# Reading a minibinder interface, replacement by replacement

The target is a DUF4123 domain-containing protein from Enterobacteriaceae, possibly a single domain of it: MINDMTEHMFSLQREENSRKLYVLVDGAQYERFYSDELYESKSVKSLFEHSEDRKIAFAGPWLLDITILGSDWLKKINALELKYPSVSWMLSSLAINDLVLHLNGNLKIVLPNNEIAMLRYYDPRVLIYLPDVLTKEQFQSFTTGIVAWGFLYEDEYHYII

The starting design is a 71-residue minibinder: MKRKEFIKELKKFFREILEAIDKINPDPPIVIVAKFIPDEDGDEWRIKAYLLDPKTGKITVIMEGIVKRID

A model of the two together, with the target as the first chain:
């Protein structure tokens, strides 16, 4: 059963041909739930695959083009999001590789102790707070090229844009 | 360590991190941050999971582990 947020995203997608519905998946939660890994394809991309974090790419963020992948994947991702905080949905006109580059560029942050760390914004428990944590300029940069970004959190659907 | 054993250890370790995060009932605001560092020789991976309080800048380490490199 498709939820109200996903139906709304499809409605917005139909308003403009260039828009694609993407889902961002926490790969560690996917493996936890399905005991299986996501794998690279034209429509499924690891944000870690082409970085120094390649060896743990299975546990990182994955971007899926749901517009192309279809209903079987939609059902799999809907089941995952109901069990674990692991999924967010994005509507964007960017091609998948351009969106991957954008999202990858937002993974690193500098902690107050000057250590470099990974910001887990692909976890809804983090994503929900980013509008309050980022400056207006940082948030605009973070969401560039993304028309809508929504997710399930505490049994309700939220949008950060 | 063989590739199969390394992958199994990584999966176990990430599941333990996720379970630890689930047990935290944080009062907002909290930003969950994880760091992945290979060692200098590439023989081991040191992984830390942090909670960062964005208001105060306080960092709390919730889990840390070492996973050995595959041969």
């Amino acid at each position: 059963m498709i939820n109200d947020m996903t139906e709304h995203m499809f409605s917005l997608q139909r308003e403009e041909n260039s828009r694609k519905l993407y889902v961002l998946v926490d790969g560690a939660q996917y493996e936890r739930f399905y005991s299986d890994e996501l794998y690279e394809s034209k429509s499924v991309k690891s944000l870690f695959e082409h970085s120094e974090d390649r060896k743990i790419a299975f546990a990182g963020p994955w971007l899926l083009d749901i517009t192309i992948l279809g209903s079987d994947w939609l059902k799999k991702i809907n089941a995952l999001e109901l069990k674990y905080p692991s999924v967010s949905w994005m509507l964007s006109s960017l091609a998948i590789n351009d969106l991957v580059l954008h999202l990858n560029g937002n993974l690193k942050i500098v902690l107050p102790n000057n250590e470099i760390a990974m910001l887990r914004y692909y976890d809804p428990r983090v994503l929900i707070y980013l509008p309050d944590v980022l400056t207006k300029e940082q948030f605009q940069s973070f969401t560039t090229g993304i028309v809508a970004w929504g997710f399930l959190y505490e049994d309700e659907y939220h949008y950060i844009i | 360590m063989k590739r199969k054993e390394f992958i199994k250890e990584l999966k176990k370790f990430f599941r333990e991190i996720l379970e630890a995060i689930d047990k935290i009932n944080p009062d907002p605001p909290i930003v969950i941050v994880a760091k992945f560092i290979p060692d200098e020789d590439g023989d081991e991976w040191r992984i830390k999971a942090y909670l960062l309080d964005p208001k105060t800048g306080k960092i709390t380490v919730i889990m840390e582990g070492i996973v050995k490199r595959i041969d």

The binder's first helix lies against target residues including Ala28, Glu31, Arg32, Ile56, Phe58 and Arg125. Its first strand runs beside the target's Ala117 to Arg120.

All structures and changes in binding here come from computation, not experiment. Each mutant is compared with the parent, the best design so far.

## 1. L18G

The binder's helical Leu18 rests against the target's Ala28, Gln29 and Arg32. What happens when glycine removes its side chain?

Prediction: The mutant is predicted to bind far worse, and no reliable bound arrangement emerges. Losing a nonpolar filling probably matters, and glycine may also loosen the helix.

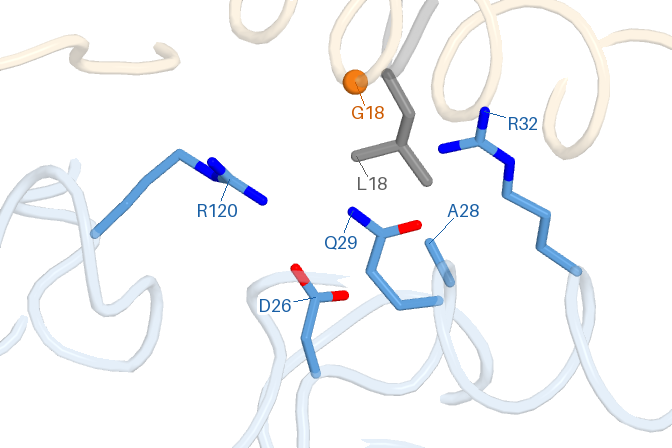
L18G near target Ala28, Gln29 and Arg32, with the old side chain gray, the new one orange and target residues blue. Dashes in these pictures mark polar contacts in a single prediction; the text counts only contacts that most of the models share.

## 2. D22S

Further along the binder helix, Asp22 forms salt bridges with the target's Arg32 and Arg125. How does serine compare?

Prediction: Predicted binding is reduced. Ser22 only grazes the arginines, suggesting that they favor a negative charge.

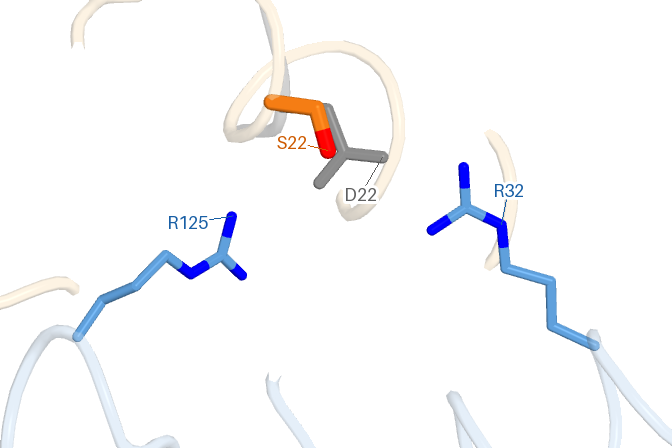
D22S beside target Arg32 and Arg125.

## 3. P29Q

Pro29, in a binder loop, just brushes the target's Tyr129. Does flexible, polar glutamine change anything?

Prediction: Predicted binding is essentially unchanged. Gln29 is equally peripheral, which may explain the tolerance. Proline stays.

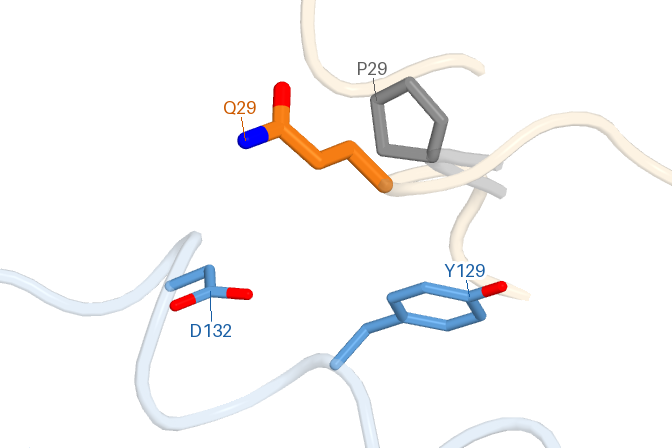
P29Q near target Tyr129 and Asp132.

## 4. F14W

The binder's helical Phe14 sits against the target's Ile56, Phe58 and Ala59. What does a larger ring do here?

Prediction: This mutant is predicted to bind worse. Of those partners, Trp14 keeps only Ala59, so the indole seems a poorer match for this nonpolar patch.

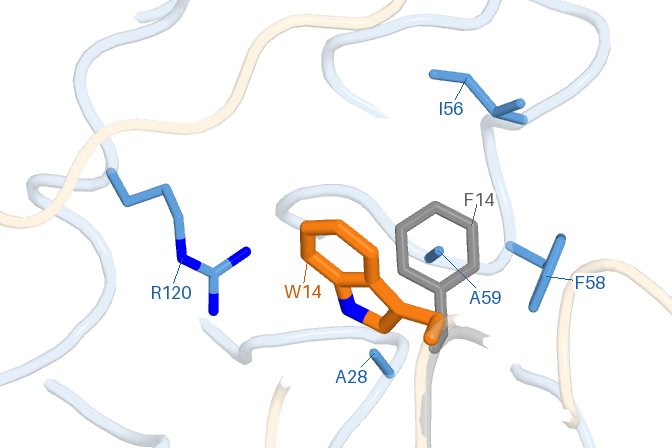
F14W among target Ile56, Phe58 and Ala59.

## 5. P38H

Pro38, in the binder's first strand, has no lasting contact with the target. What follows from putting histidine there?

Prediction: Predicted binding is improved, and this mutant becomes the parent. His38 lies against the target's Glu52 and hydrogen-bonds to its backbone. Along the strand, binder Ile32 gains a backbone hydrogen bond with target Arg120, and binder Phe36 reaches target Phe48. Both the new polar contact and a better-seated strand may contribute.

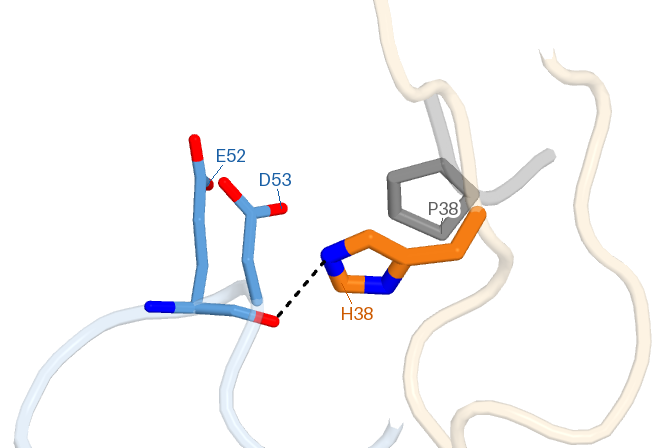
P38H beside target Glu52 and Asp53.

## 6. K35Y

Lys35, on the same binder strand, makes a salt bridge with the target's Glu115. How does tyrosine fare?

Prediction: The mutant is predicted to bind worse. Tyr35 leans on the target's Ile116 and Ala117, while binder Ile32 and Phe36 lose their newly gained contacts. The bulky ring may nudge the strand out of place.

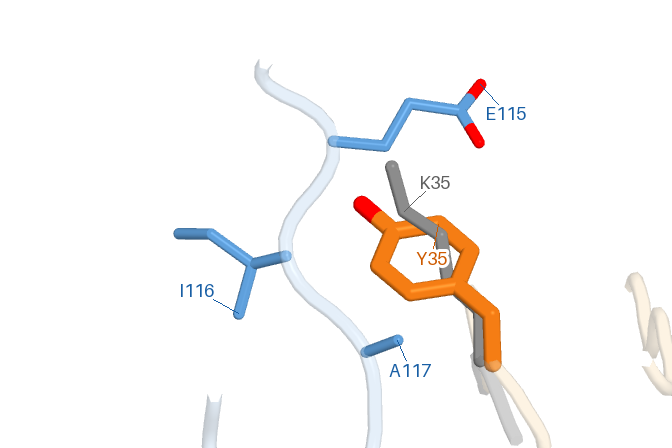
K35Y near target Glu115, Ile116 and Ala117.

## 7. V33W

The binder's Val33 points from that strand toward the target's Leu111, Ala117 and Leu119. What if this nonpolar side chain grows to tryptophan?

Prediction: Predicted binding is sharply reduced. Trp33 touches target Ala117, Met118 and Leu119, but binder Ile32 and His38 lose their hydrogen bonds to the target backbone. The ring probably props the strand away.

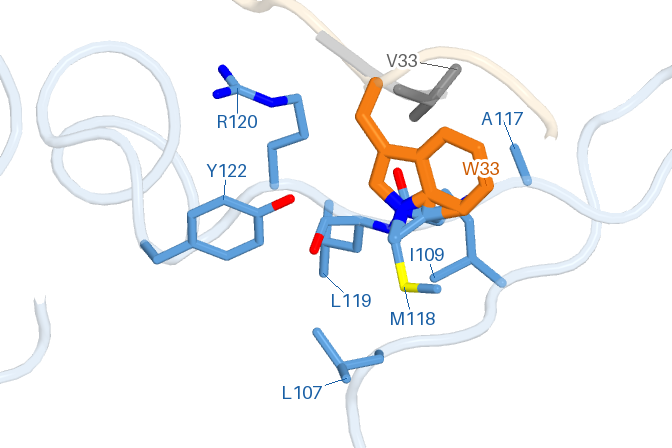
V33W among target Ala117, Met118 and Leu119.

## 8. R15M

On the binder helix, Arg15 forms a salt bridge with the target's Glu31 and lies along its Arg32. Is methionine, long but neutral, a match for it?

Prediction: It is predicted to bind worse. Met15 contacts target Ala28 and Arg32, and binder Lys11 takes up a salt bridge with Glu31. Apparently that does not make up for the arginine.

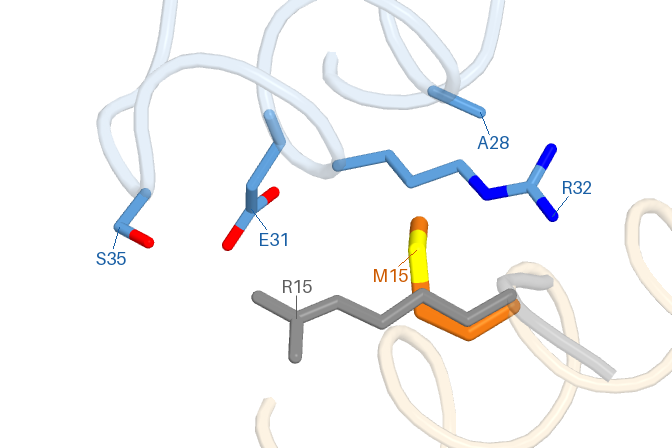
R15M near target Ala28, Glu31 and Arg32.

## 9. K35M

Return to binder Lys35 and its salt bridge with target Glu115. What does methionine do at this position?

Prediction: Predicted binding stays about level, and the parent keeps lysine. Met35 rests on target Glu115 and Ala117. The salt bridge thus seems dispensable, pointing to shape as tyrosine's likelier problem.

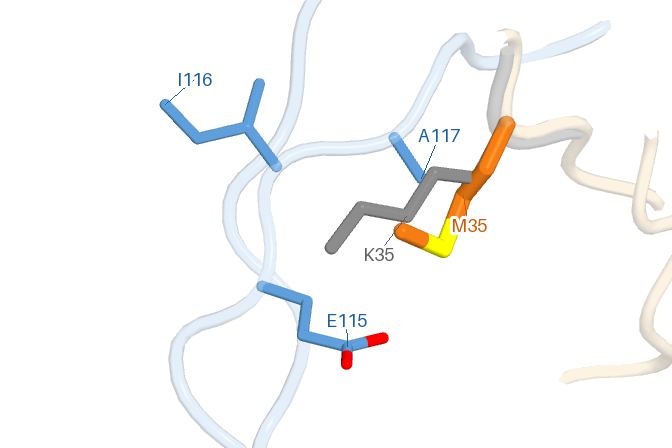
K35M near target Glu115, Ile116 and Ala117.

## 10. A34H

The binder's Ala34 pairs its backbone with the target's Met118 and touches its Arg120. How does histidine behave in this strand position?

Prediction: The mutant is predicted to bind better and becomes the parent, now carrying P38H + A34H. His34 keeps both contacts and adds a hydrogen bond to Arg120. Binder Ile21 also reaches that arginine, and the loop at binder Pro29 and Ile30 gains contact with target Val133 and Tyr129. These gains plausibly outweigh the loss of binder Lys35's salt bridge.

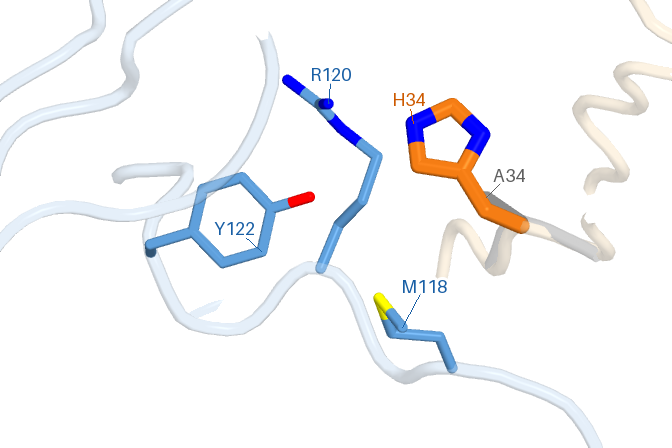
A34H beside target Met118, Arg120 and Tyr122.

## 11. L18N

Binder Leu18 still sits against target Ala28, Gln29 and Arg32. What about asparagine, similar in size but polar?

Prediction: Predicted binding is greatly reduced. Asn18 hydrogen-bonds to target Gln29 and Arg125 but gives up Ala28 and Arg32. Taken with glycine, this suggests a need for nonpolar bulk, though both replacements also suit a helix less well than leucine.

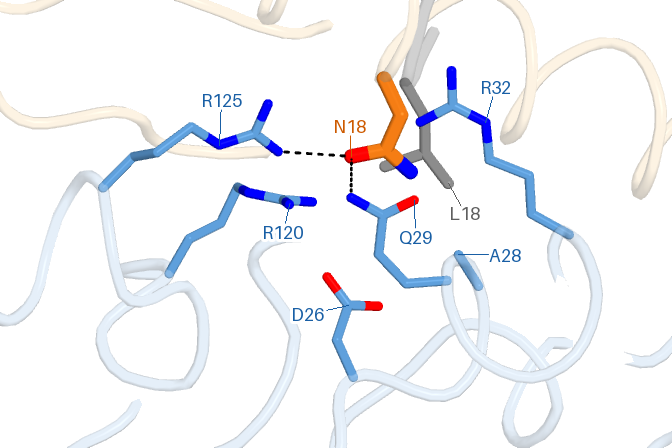
L18N near target Ala28, Gln29, Arg32 and Arg125.

## 12. I21E

The binder's helical Ile21 lies against the target's Arg120 and Arg125. What does a negative charge bring?

Prediction: There is little change in predicted binding, so isoleucine remains. Glu21 forms salt bridges with both arginines, but it approaches the target's like-charged Asp123, and binder His34 loses its hydrogen bond to Arg120. Gains and costs may cancel.

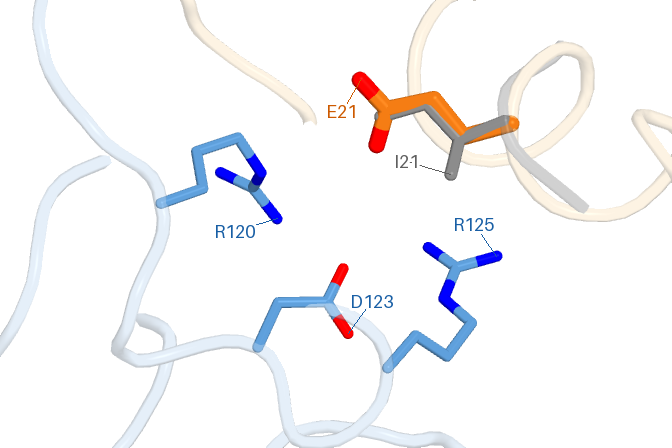
I21E among target Arg120, Asp123 and Arg125.

## 13. P26V

Pro26 lies in a binder loop and holds no persistent contact with the target. Does valine make a difference?

Prediction: Predicted binding is much the same. Val26 finds no partner either, probably because it sits outside the interface. The parent is retained.

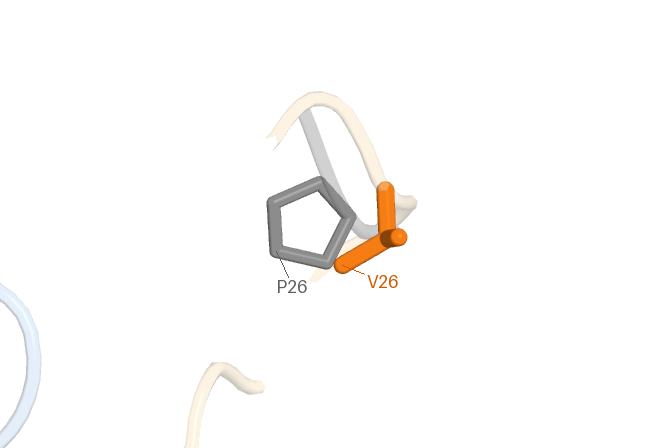
P26V, with no target residue close enough to be drawn.

## 14. V33Q

In the current parent, binder Val33 nestles among target Ile109, Ala117, Met118 and Leu119. How would glutamine do?

Prediction: This mutant is predicted to bind much worse. Gln33 settles against none of them, and binder Pro29 loses target Tyr129 and Val133. A longer, polar side chain seems ill suited to this greasy surface.

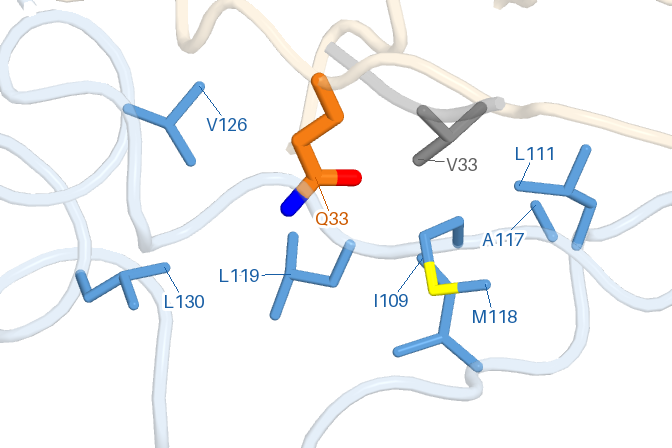
V33Q near target Ile109, Ala117, Met118 and Leu119.

## 15. R15Y

Binder Arg15 still pairs with target Glu31 and flanks target Arg32. Can tyrosine, with its ring and hydroxyl, play that part?

Prediction: Predicted binding falls steeply. Tyr15 keeps only Arg32, and contacts at binder Ile21, Pro29 and Ile30 are lost, although binder Lys11 again bridges to Glu31. Both neutral replacements point to the value of charge here, and the rigid ring may also shift the binder.

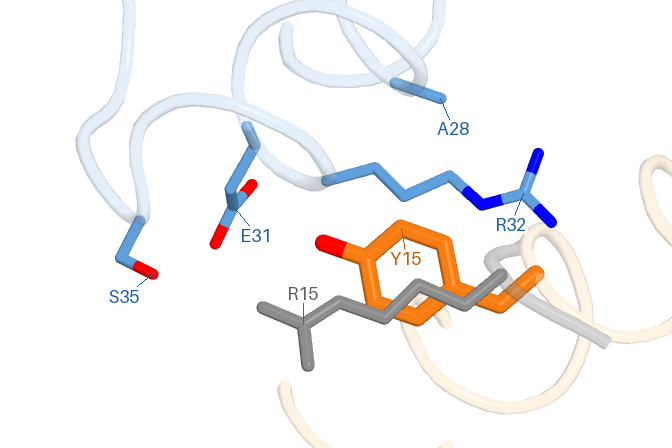
R15Y beside target Glu31 and Arg32.

## 16. F14Y

Binder Phe14 covers the target's Ile56, Phe58 and Ala59. How much does a single added hydroxyl matter?

Prediction: The mutant is predicted to bind far worse. Tyr14 touches target Ala28 and Ala59 but, like tryptophan, leaves Ile56 and Phe58. The patch appears to disfavor rings that are larger or more polar than phenylalanine's.

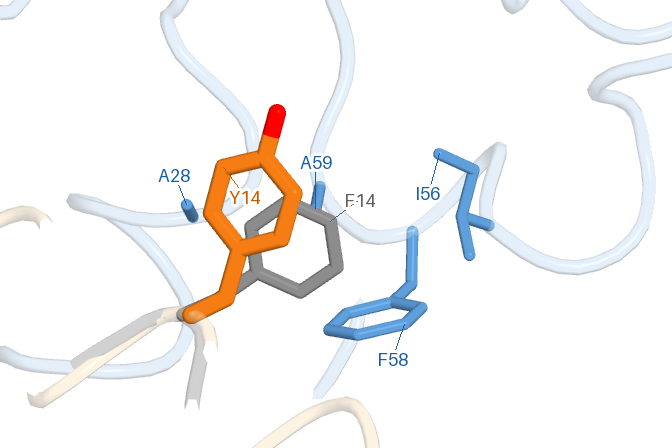
F14Y among target Ala28, Ile56, Phe58 and Ala59.

## 17. D22E

Binder Asp22 bridges to the target's Arg32 and Arg125. What if the acid is one carbon longer?

Prediction: Predicted binding is about unchanged, and aspartate stays. Glu22 keeps the salt bridge to Arg32 but not to Arg125. Set beside serine, this suggests that charge matters more than exact reach.

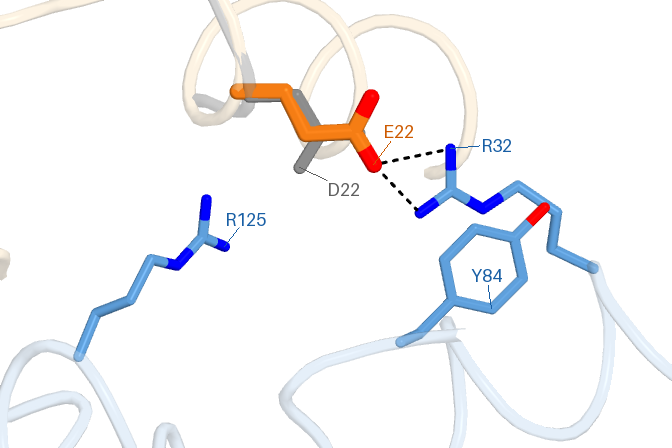
D22E near target Arg32 and Arg125.

## 18. W45I

Trp45, on the binder's second strand, lies against the target's Asp53 and Ile56. How does the smaller isoleucine compare?

Prediction: It is predicted to bind worse. Ile45 touches target Lys55 instead, and binder Asp41 loses its backbone hydrogen bond to that lysine. The broad ring probably covers this target loop more effectively.

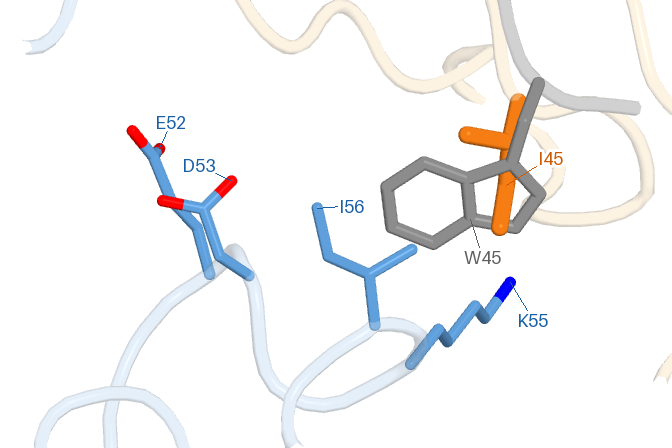
W45I near target Asp53, Lys55 and Ile56.

## What this target wants

The best design carries P38H + A34H and is predicted to bind far better than the start, with a confidently modelled interface: MKRKEFIKELKKFFREILEAIDKINPDPPIVIVHKFIHDEDGDEWRIKAYLLDPKTGKITVIMEGIVKRID

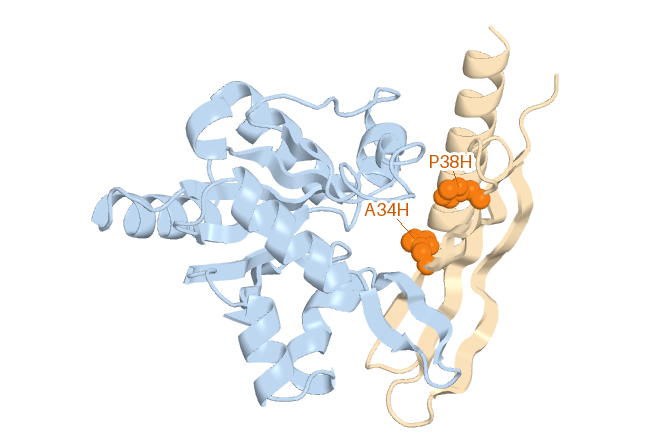
The final complex, with the target pale blue, the binder pale orange and the side chains that differ from the start as orange spheres.

On the binder helix, the predictions favor phenylalanine at 14 against target Ile56 and Phe58, and leucine at 18 against target Ala28 and Arg32. Beside them they favor complementary charges: arginine at 15 for target Glu31, and either acid at 22 for target Arg32.

On the binder strands, they favor a compact nonpolar residue at 33 facing target Ala117 and Leu119, and a broad ring at 45. Histidines at 34 and 38 add hydrogen bonds to the target's Arg120 and the backbone of its Glu52. Binder positions 21, 26 and 29 tolerate the replacements tried, and 35 accepts methionine.

The predictions argue against larger or polar side chains at 14 and 33, glycine or asparagine at 18, neutral residues at 15 and 22, and a bulky ring at 35. New hydrogen bonds or salt bridges are no guarantee of better predicted binding, especially when they displace existing contacts.